The target is a 2,4'-dihydroxyacetophenone dioxygenase family protein from Nonomuraea.

Target sequence: MHSSAQEELYLTASKVPWVPQGDGIYFKPLRINRRAGSWINLLKVQRAGRVNRHRHLGPVEAYVLEGSWRYLERDWVAKAGDFVFEADNDIHTLEVVGDAEMITLFSIHGPFEYLDDRDNIIGTETADSKLDRYVRHCEQFGIELAPIIF

Starting binder sequence: SKKEREEMMRKLEELIRYLEERIAEAAAPVAADPDASAAAKKRLPSLKLDRRIARVMLMQLRRQQ

Folding the sequences together gives this model.
Amino acid sequence: MHSSAQEELYLTASKVPWVPQGDGIYFKPLRINRRAGSWINLLKVQRAGRVNRHRHLGPVEAYVLEGSWRYLERDWVAKAGDFVFEADNDIHTLEVVGDAEMITLFSIHGPFEYLDDRDNIIGTETADSKLDRYVRHCEQFGIELAPIIF
Amino acid sequence: SKKEREEMMRKLEELIRYLEERIAEAAAPVAADPDASAAAKKRLPSLKLDRRIARVMLMQLRRQQ
């Protein structure tokens, strides 16, 4: 709630819950910067799962911790130990490959928009919408809010 | 400490009252100025998120007593 003045963060990530996003997708927020509209989370996507087609309005960095995934629009597979950078306005569909769930650290610099097959915006996620999901989840399950907002 | 918790609870109560006032102002129609009304309503989601956070924090501090 408070301190956008917090200048550093040390966080025991195991104390931050996996927050459901739907369709076997979970996120663990590590930092949410409301002023910049950016956030860092771990993303977990179930075996054979998919993050539906969307456009990131800002750049994205990713480091794969576990499992493997691909963007349907690209010809490479990201696997544990790999780093991915995407420039702003990239449109992609993430699909888990192999026989295990994936876990990836994502640093996201701006909103992203889910698109239908005619490129109409059908949903938007922002730093604030991710924060709202986290707070609601913690409220529901009696989980203490972590110091991830700054 | 108990003193620090009580001070934080008082600050959260004051903040919630402030946010409730700001939410009421942002939700009220601004009769003659549609642009001001639209701008005020754009702030509602952020204000409501701030209020939710403060309420959750306050509830959690109260349970520690």

Every structure, gain, loss and neutral effect described here is a computational estimate, not a measurement.

Problem: Does Leu15Glu/Val56Trp/Gln60Val disrupt the starting binder's association with the target?

Solution: No, association is predicted to improve. On the binder's second helix, Val56 touches the target's Val135, Glu139 and Leu145. The larger Trp56 spans Cys138, Glu139, Gly142, Ile143 and Leu145, where a target helix ends in a loop. It also hydrogen-bonds to the Ile143 backbone, taking over from Gln60, while Val60 rests against the target's Glu144. On the binder's first helix, Glu15 only grazes the target's Met1, which Leu15 leaned on. Tryptophan plausibly matters most, though it is not tested alone. This variant becomes the parent, the best design so far, on which further edits are made.

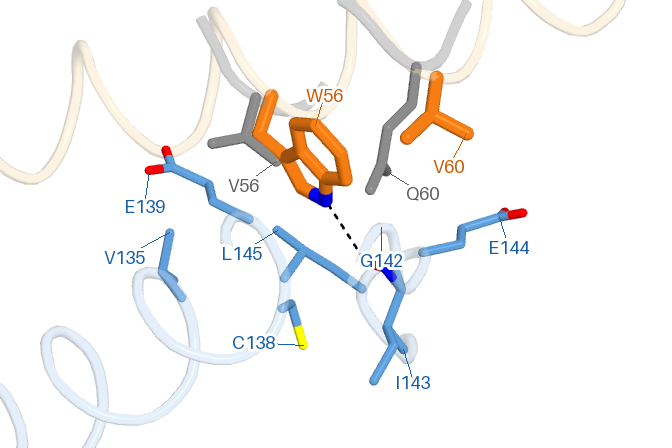
Val56Trp and Gln60Val beside target residues including Cys138, Ile143 and Leu145, with old side chains gray, new ones orange and the target's residues blue. These views use one predicted model apiece and draw its polar contacts as dashes; the description keeps to bonds found in a majority of the models.

Problem: Is the effect of Leu12Ile/Glu15Asp/Arg52Leu on affinity positive, negative or null?

Solution: Strongly negative in the prediction, with no reliable placement of the binder. The parent's Leu12 and Glu15 merely brush the target's Met1. Its Arg52, however, lies along the target's Val135, Arg136 and Glu139 and forms a salt bridge with Glu139. Leucine cannot supply that charge, making it the likeliest cause. The parent stays.

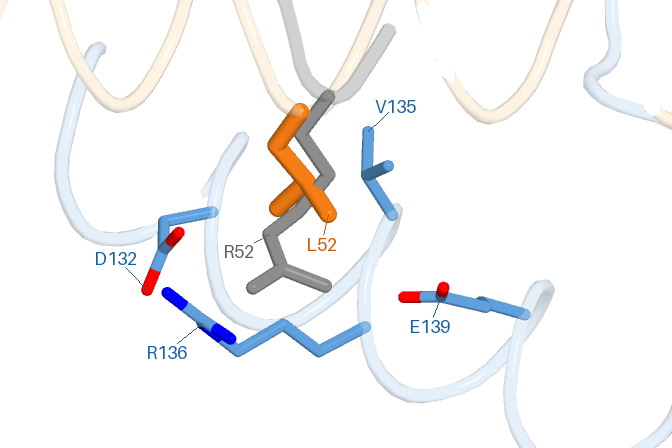
Arg52Leu with the target's Val135, Arg136 and Glu139.

Problem: Does Arg52Pro/Met57Gln/Arg63Met hurt or help binding?

Solution: It hurts predicted binding badly, and no dependable complex emerges. The parent's Met57 and Arg63 only skim the target's Leu145 and Gly142, respectively. Proline at binder position 52 cannot make the salt bridge and tends to distort helices, so suspicion falls there. The edits are dropped.

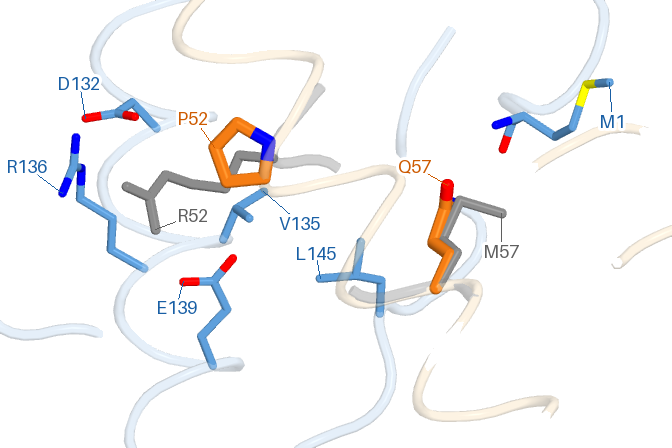
Arg52Pro and Met57Gln laid onto the parent's pose, near the target's Val135, Glu139 and Leu145.

Problem: If Arg52Lys/Ile53Met were the only difference from the parent, would binding remain the same?

Solution: No, it is predicted to fall sharply, leaving the binder's position uncertain. Lysine keeps the charge but lacks arginine's broad, flat tip for pairing with the target's Glu139. Methionine puts a long, flexible chain where the branched Ile53 meets the target's His2, Leu131 and Val135. Either edit could be responsible, and neither is kept.

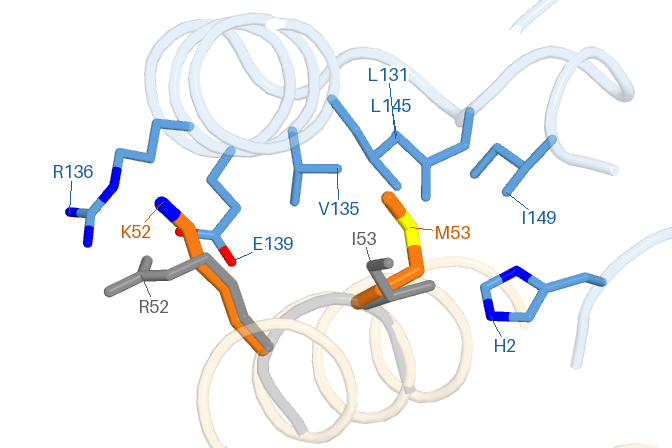
Arg52Lys and Ile53Met laid onto the parent's pose, with the target's Leu131, Val135 and Glu139.

Problem: Does Lys11Glu/Glu15Arg/Ser46Gly reduce the binder's affinity?

Solution: No, predicted affinity seems steady. On the first helix, Glu11 loosens the contact Lys11 had with the target's Met1, while Arg15 settles against that residue. On the second, Gly46 grazes the target's Arg34 and Asp128, just as serine did. These light contacts appear to tolerate change, and the parent is retained.

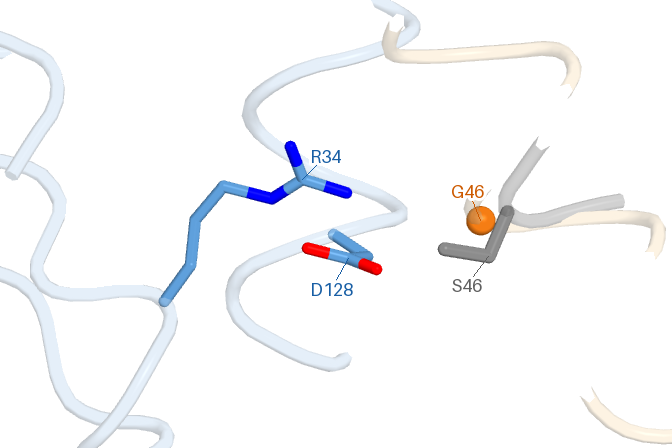
Ser46Gly beside the target's Arg34 and Asp128.

Problem: Does Lys11Val/Leu49Lys/Ile53Leu disrupt association?

Solution: Yes, modelled association is severely disrupted, with no trustworthy arrangement of the two proteins. The parent's Lys11 touches the target's Met1, while Leu49 sits against the target's Asp128, Leu131 and Asp132. Those aspartates might seem to invite lysine, but a charge may suit Leu131 poorly. Leu53 also reshapes the neighboring hydrophobic contact, so the cause is unresolved. The parent stands.

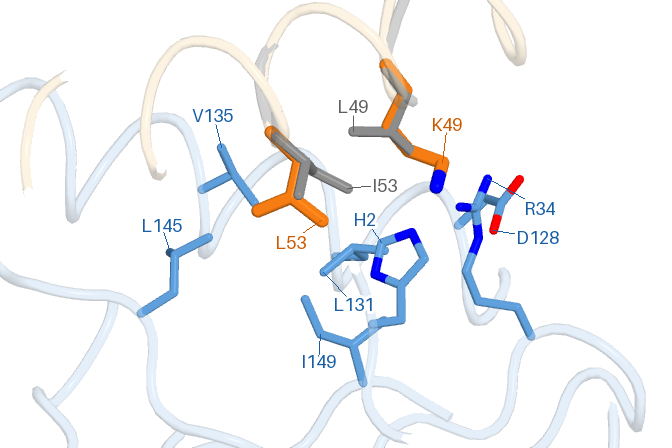
Leu49Lys and Ile53Leu laid onto the parent's pose, near the target's Asp128, Leu131 and Val135.

Problem: Is the effect of Leu12Phe/Arg52Pro/Gln64Asp positive, negative or null?

Solution: The computed effect is heavily negative, and the binder cannot be placed with confidence. Proline again removes the arginine that pairs with the target's Glu139. Asp64 puts a negative charge where glutamine hydrogen-bonded to the target's Glu144, inviting repulsion. Phe12 adds bulk at a position that scarcely reached the target. None is carried forward.

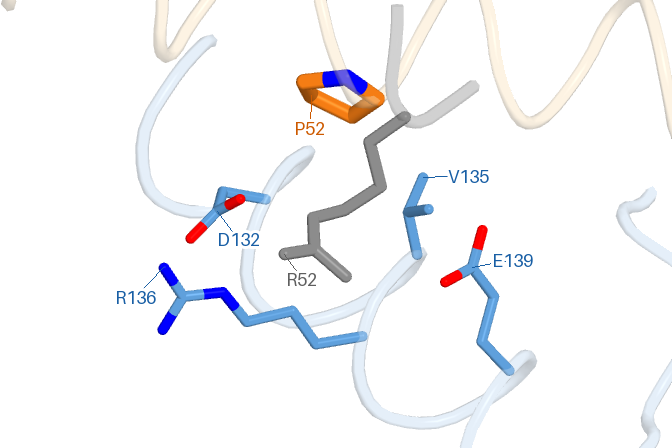
Arg52Pro alongside the target's Val135, Arg136 and Glu139.

Problem: Does Met57Gln/Gln64Lys hurt or help binding?

Solution: It helps, by prediction. Near the binder's C-terminus, Lys64 turns a hydrogen bond with the target's Glu144 into a salt bridge. Gln57 only brushes the target's Met1 and Leu145, hardly more than methionine did. The charge pair is the more evident explanation, although the edits are not separated. Met57Gln also appeared alongside Arg52Pro, so a tolerable edit can hide in a poor variant. This design is the new parent.

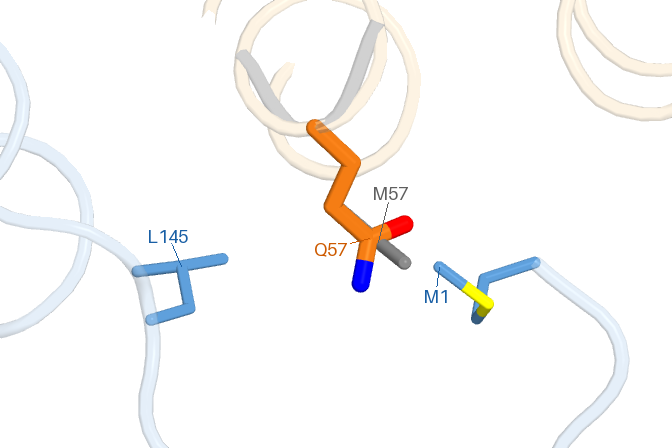
Met57Gln with the target's Met1 and Leu145.

Problem: With Glu15Arg/Leu49Val/Ile53Leu as the only difference from the parent, would binding remain the same?

Solution: No, it is expected to decrease greatly. The shorter Val49 keeps the target's Leu131 and Asp132 but loses Asp128. Leu53 gives up the target's Leu131 and Val135, retaining only Ile149. New polar links, from binder Ser46 to target Asp128 and binder Arg52 to target Asp132, do not compensate. Arg15 is clear of the target and was tolerated earlier, which points to lost hydrophobic packing at 49 and 53. The parent is unchanged.

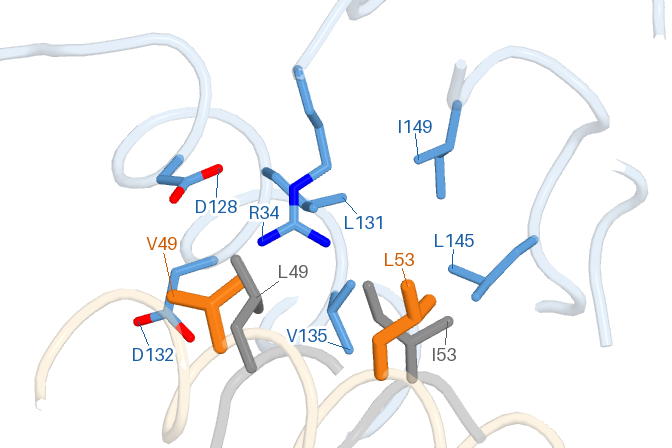
Leu49Val and Ile53Leu among the target's Asp128, Leu131, Val135 and Ile149.

Problem: Does Glu14Ala/Asp50Ser/Met59Lys reduce affinity?

Solution: No, predicted affinity seems to increase. Binder positions 14 and 59 make no lasting contact before or after. Ser50 exchanges aspartate's salt bridge with the target's loop residue Arg34 for a hydrogen bond, while the binder's Ser46 backbone and Leu49 side chain also engage that arginine. The smaller serine may let Arg34 nestle closer to the helix, though the other edits could contribute. All three pass into the next parent.

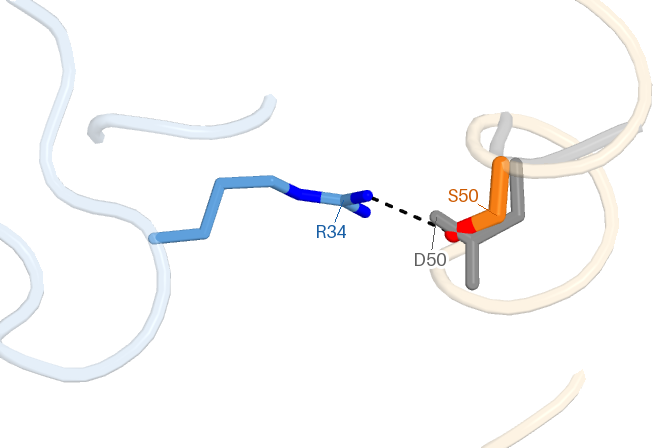
Asp50Ser next to the target's Arg34.

Problem: Does Leu49Phe/Arg63Tyr disrupt association?

Solution: Yes, the prediction is far poorer and offers no credible binding position. The parent's Leu49 fits among the target's Arg34, Asp128, Leu131 and Asp132, where a rigid ring may be too bulky despite being hydrophobic. Arg63 hardly reaches the target's Gly142, so its replacement is the lesser suspect. Both edits are discarded.

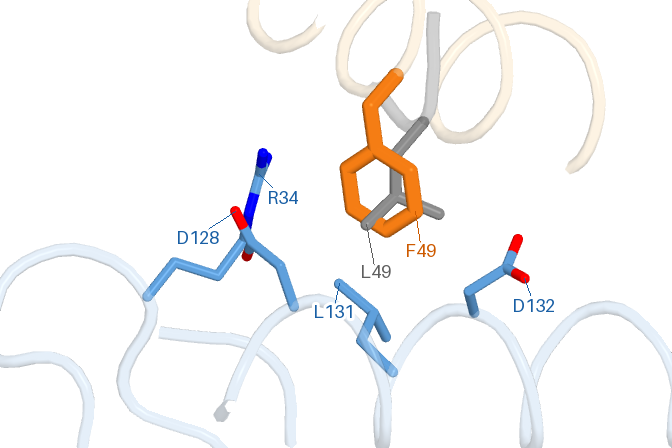
Leu49Phe among the target's Arg34, Asp128, Leu131 and Asp132.

Problem: Is the effect of Ser46Tyr/Trp56Asn/Gln57Met positive, negative or null?

Solution: Markedly negative, as modelled, and the binder shifts. Asn56 loses tryptophan's broad contact with the target's loop and its hydrogen bond to Ile143. Tyr46 loses serine's hydrogen bonds to the target's Arg34. Met57 extends from the target's Leu145 to Leu131 and Val135, but the binder's Leu49 slips off Leu131. Loosening both ends of the interface probably permits the slide. The parent holds.

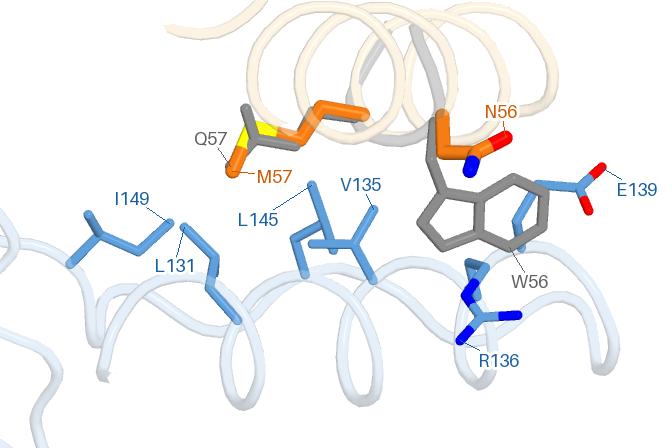
Trp56Asn and Gln57Met, with the old binder laid onto the new pose, near the target's Leu131, Val135 and Leu145.

Problem: Does Leu49Val/Trp56Asn/Gln57Val hurt or help binding?

Solution: It hurts considerably in the prediction, and the binder adopts a different pose. Val49 no longer engages the target, Asn56 only skims the target's Asp132 and Val135, and Val57 moves from the target's Leu145 to Leu131 and Val135. Shrinking both Leu49 and Trp56 likely removes the shapes that hold the helix in register. The variant is set aside.

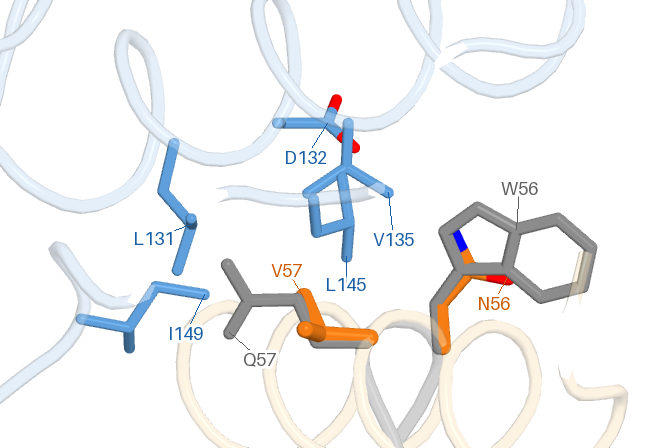
Trp56Asn and Gln57Val, with the old binder laid onto the new pose, beside the target's Leu131, Asp132 and Val135.

Problem: If Glu6Arg/Ile53Val were the only difference from the parent, would binding remain the same?

Solution: Yes, predicted binding is about the same. Binder position 6 stays away from the target. Val53 loses isoleucine's contact with the target's Ile149 but preserves those with Leu131 and Val135, the reverse of what leucine did. Valine and isoleucine both branch next to the backbone, which may be the shape this patch needs. The parent keeps its place.

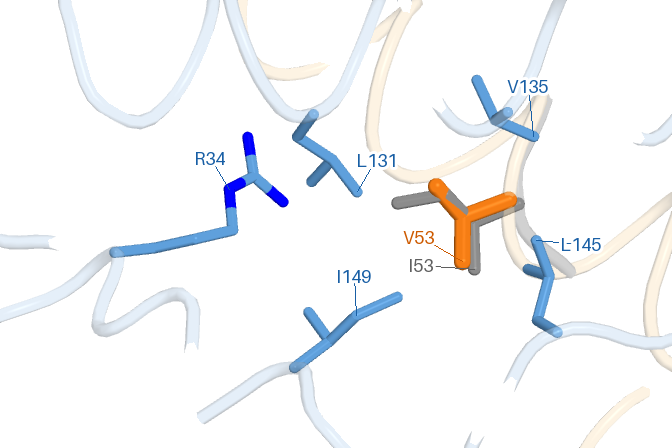
Ile53Val with the target's Leu131, Val135 and Ile149.

Problem: Does Leu49Ala/Arg52Leu/Arg63Lys reduce affinity?

Solution: Yes, computed affinity seems to drop steeply, and no convincing complex forms. Ala49 removes most of the side chain that meets the target's Leu131, and Leu52 cannot form the salt bridge to the target's Glu139. Either loss could suffice, whereas Arg63Lys is a mild edit at the margin. The parent remains.

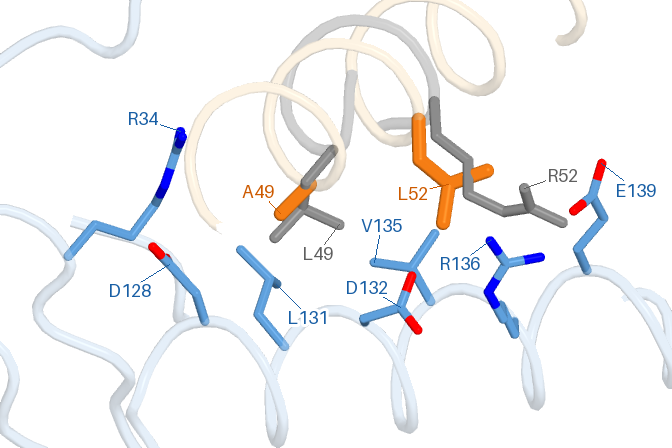
Leu49Ala and Arg52Leu facing the target's Leu131, Val135 and Glu139.

Problem: Does Pro34Gly/Ala36Pro disrupt association?

Solution: No, association is predicted to be essentially unaffected. Neither binder position holds a contact with the target before or after. These prolines lie toward the start of the second helix, well ahead of its binding face, which probably explains the tolerance. The edits are not adopted.

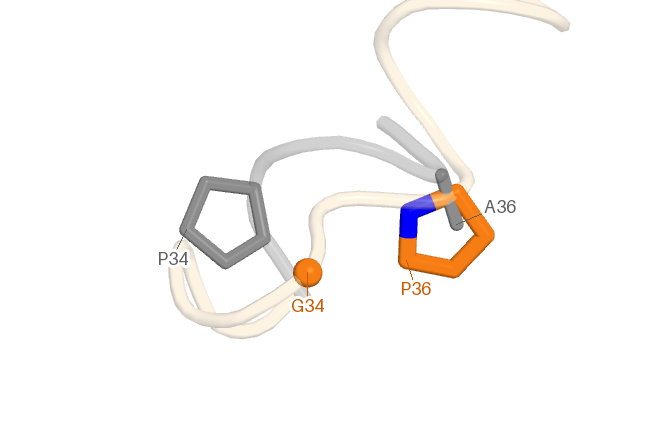
Pro34Gly and Ala36Pro, with the old binder laid onto the new pose and no target residue near enough to draw.

Problem: Is the effect of Tyr18Glu/Ile53Val positive, negative or null?

Solution: Null, by prediction. Position 18 on the first helix is off the interface as either residue. Val53 again keeps the target's Leu131 and Val135 while releasing Ile149, strengthening the inference that this last contact is dispensable. The parent keeps isoleucine and tyrosine.

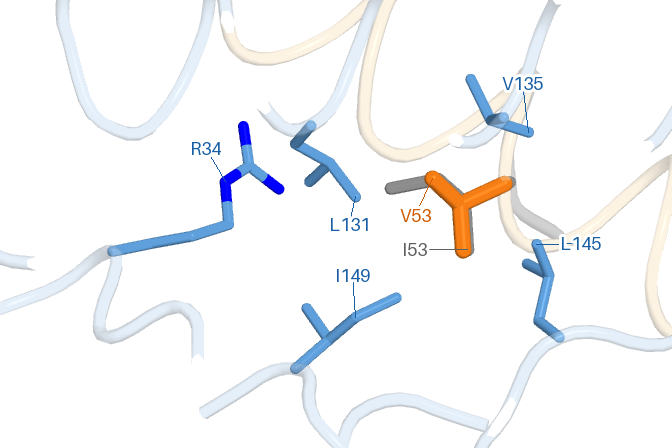
Ile53Val against the target's Leu131 and Val135, with Ile149 also drawn.

Problem: Does Arg5Ile/Glu6Arg/Asp35Asn hurt or help binding?

Solution: Neither, in the prediction. Positions 5 and 6 on the binder's first helix and 35 on its second have no sustained contact with the target in either design. Changing their charges appears to matter little, and the parent carries on.

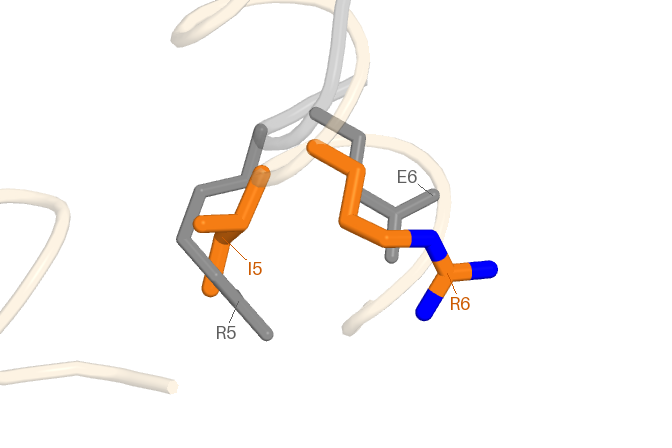
Arg5Ile and Glu6Arg, with no target residue close enough to show.

Problem: With Asp35Asn/Trp56Tyr as the only difference from the parent, would binding remain the same?

Solution: Yes, it is expected to stay about level. Asn35 is off the interface. Tyr56 covers the target's Cys138, Glu139, Ile143 and Leu145, loses Gly142, and hydrogen-bonds to the backbones of Cys138 and Ile143. Unlike asparagine, tyrosine offers a large ring along with a hydrogen-bond donor, which is probably why it can stand in for tryptophan. The parent is kept.

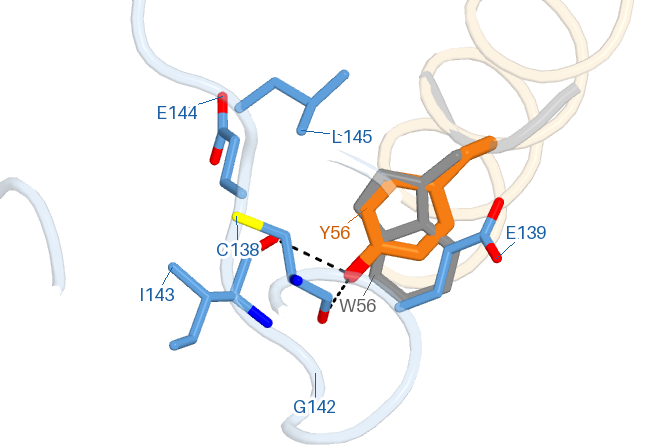
Trp56Tyr beside the target's Cys138, Glu139, Ile143 and Leu145.

That parent is the best design overall, and is predicted to bind far better than the starting binder, with a confidently modelled interface. It carries Glu14Ala/Leu15Glu/Asp50Ser/Val56Trp/Met57Gln/Met59Lys/Gln60Val/Gln64Lys.

Final binder sequence: SKKEREEMMRKLEAEIRYLEERIAEAAAPVAADPDASAAAKKRLPSLKLSRRIARWQLKVLRRKQ

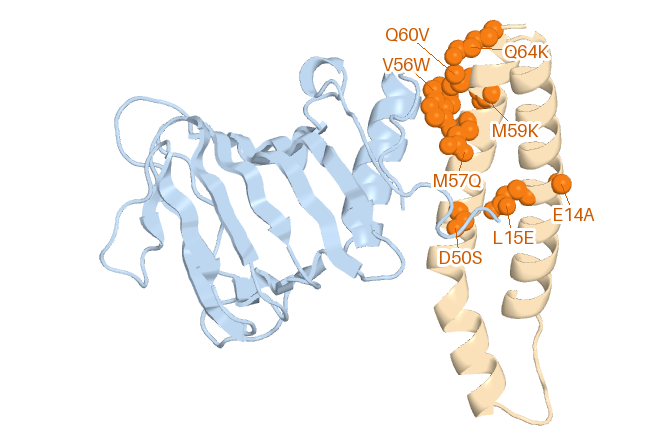
The whole final complex, with the target pale blue, the binder pale orange and side chains that differ from the start as orange spheres.

What does this target want from a binder? The predictions favor a helix laid along the target's helix from Asp128 to Glu139, with binder positions 49, 52, 53 and 56 carrying the interface. They favor leucine at 49 against the target's Leu131, and arginine at 52 to pair with Glu139, despite the nearby like charge of the target's Arg136. Position 53 suits isoleucine or valine over the target's Leu131 and Val135. Position 56 suits tryptophan or tyrosine, a large ring that also hydrogen-bonds to the target's Ile143 backbone.

Toward the ends, the favored design has serines at 46 and 50 for the target's Arg34, glutamine at 57 against Leu145, and valine at 60 and lysine at 64 for Glu144. The first helix and the start of the second are comparatively forgiving.

The predictions argue against replacing the binder's Leu49 or Arg52, even with similar residues, against leucine or methionine at 53, and against the small, polar asparagine at 56. Each of these was tried only alongside other edits, so the warnings rest on recurring patterns and contacts, and their individual costs remain uncertain.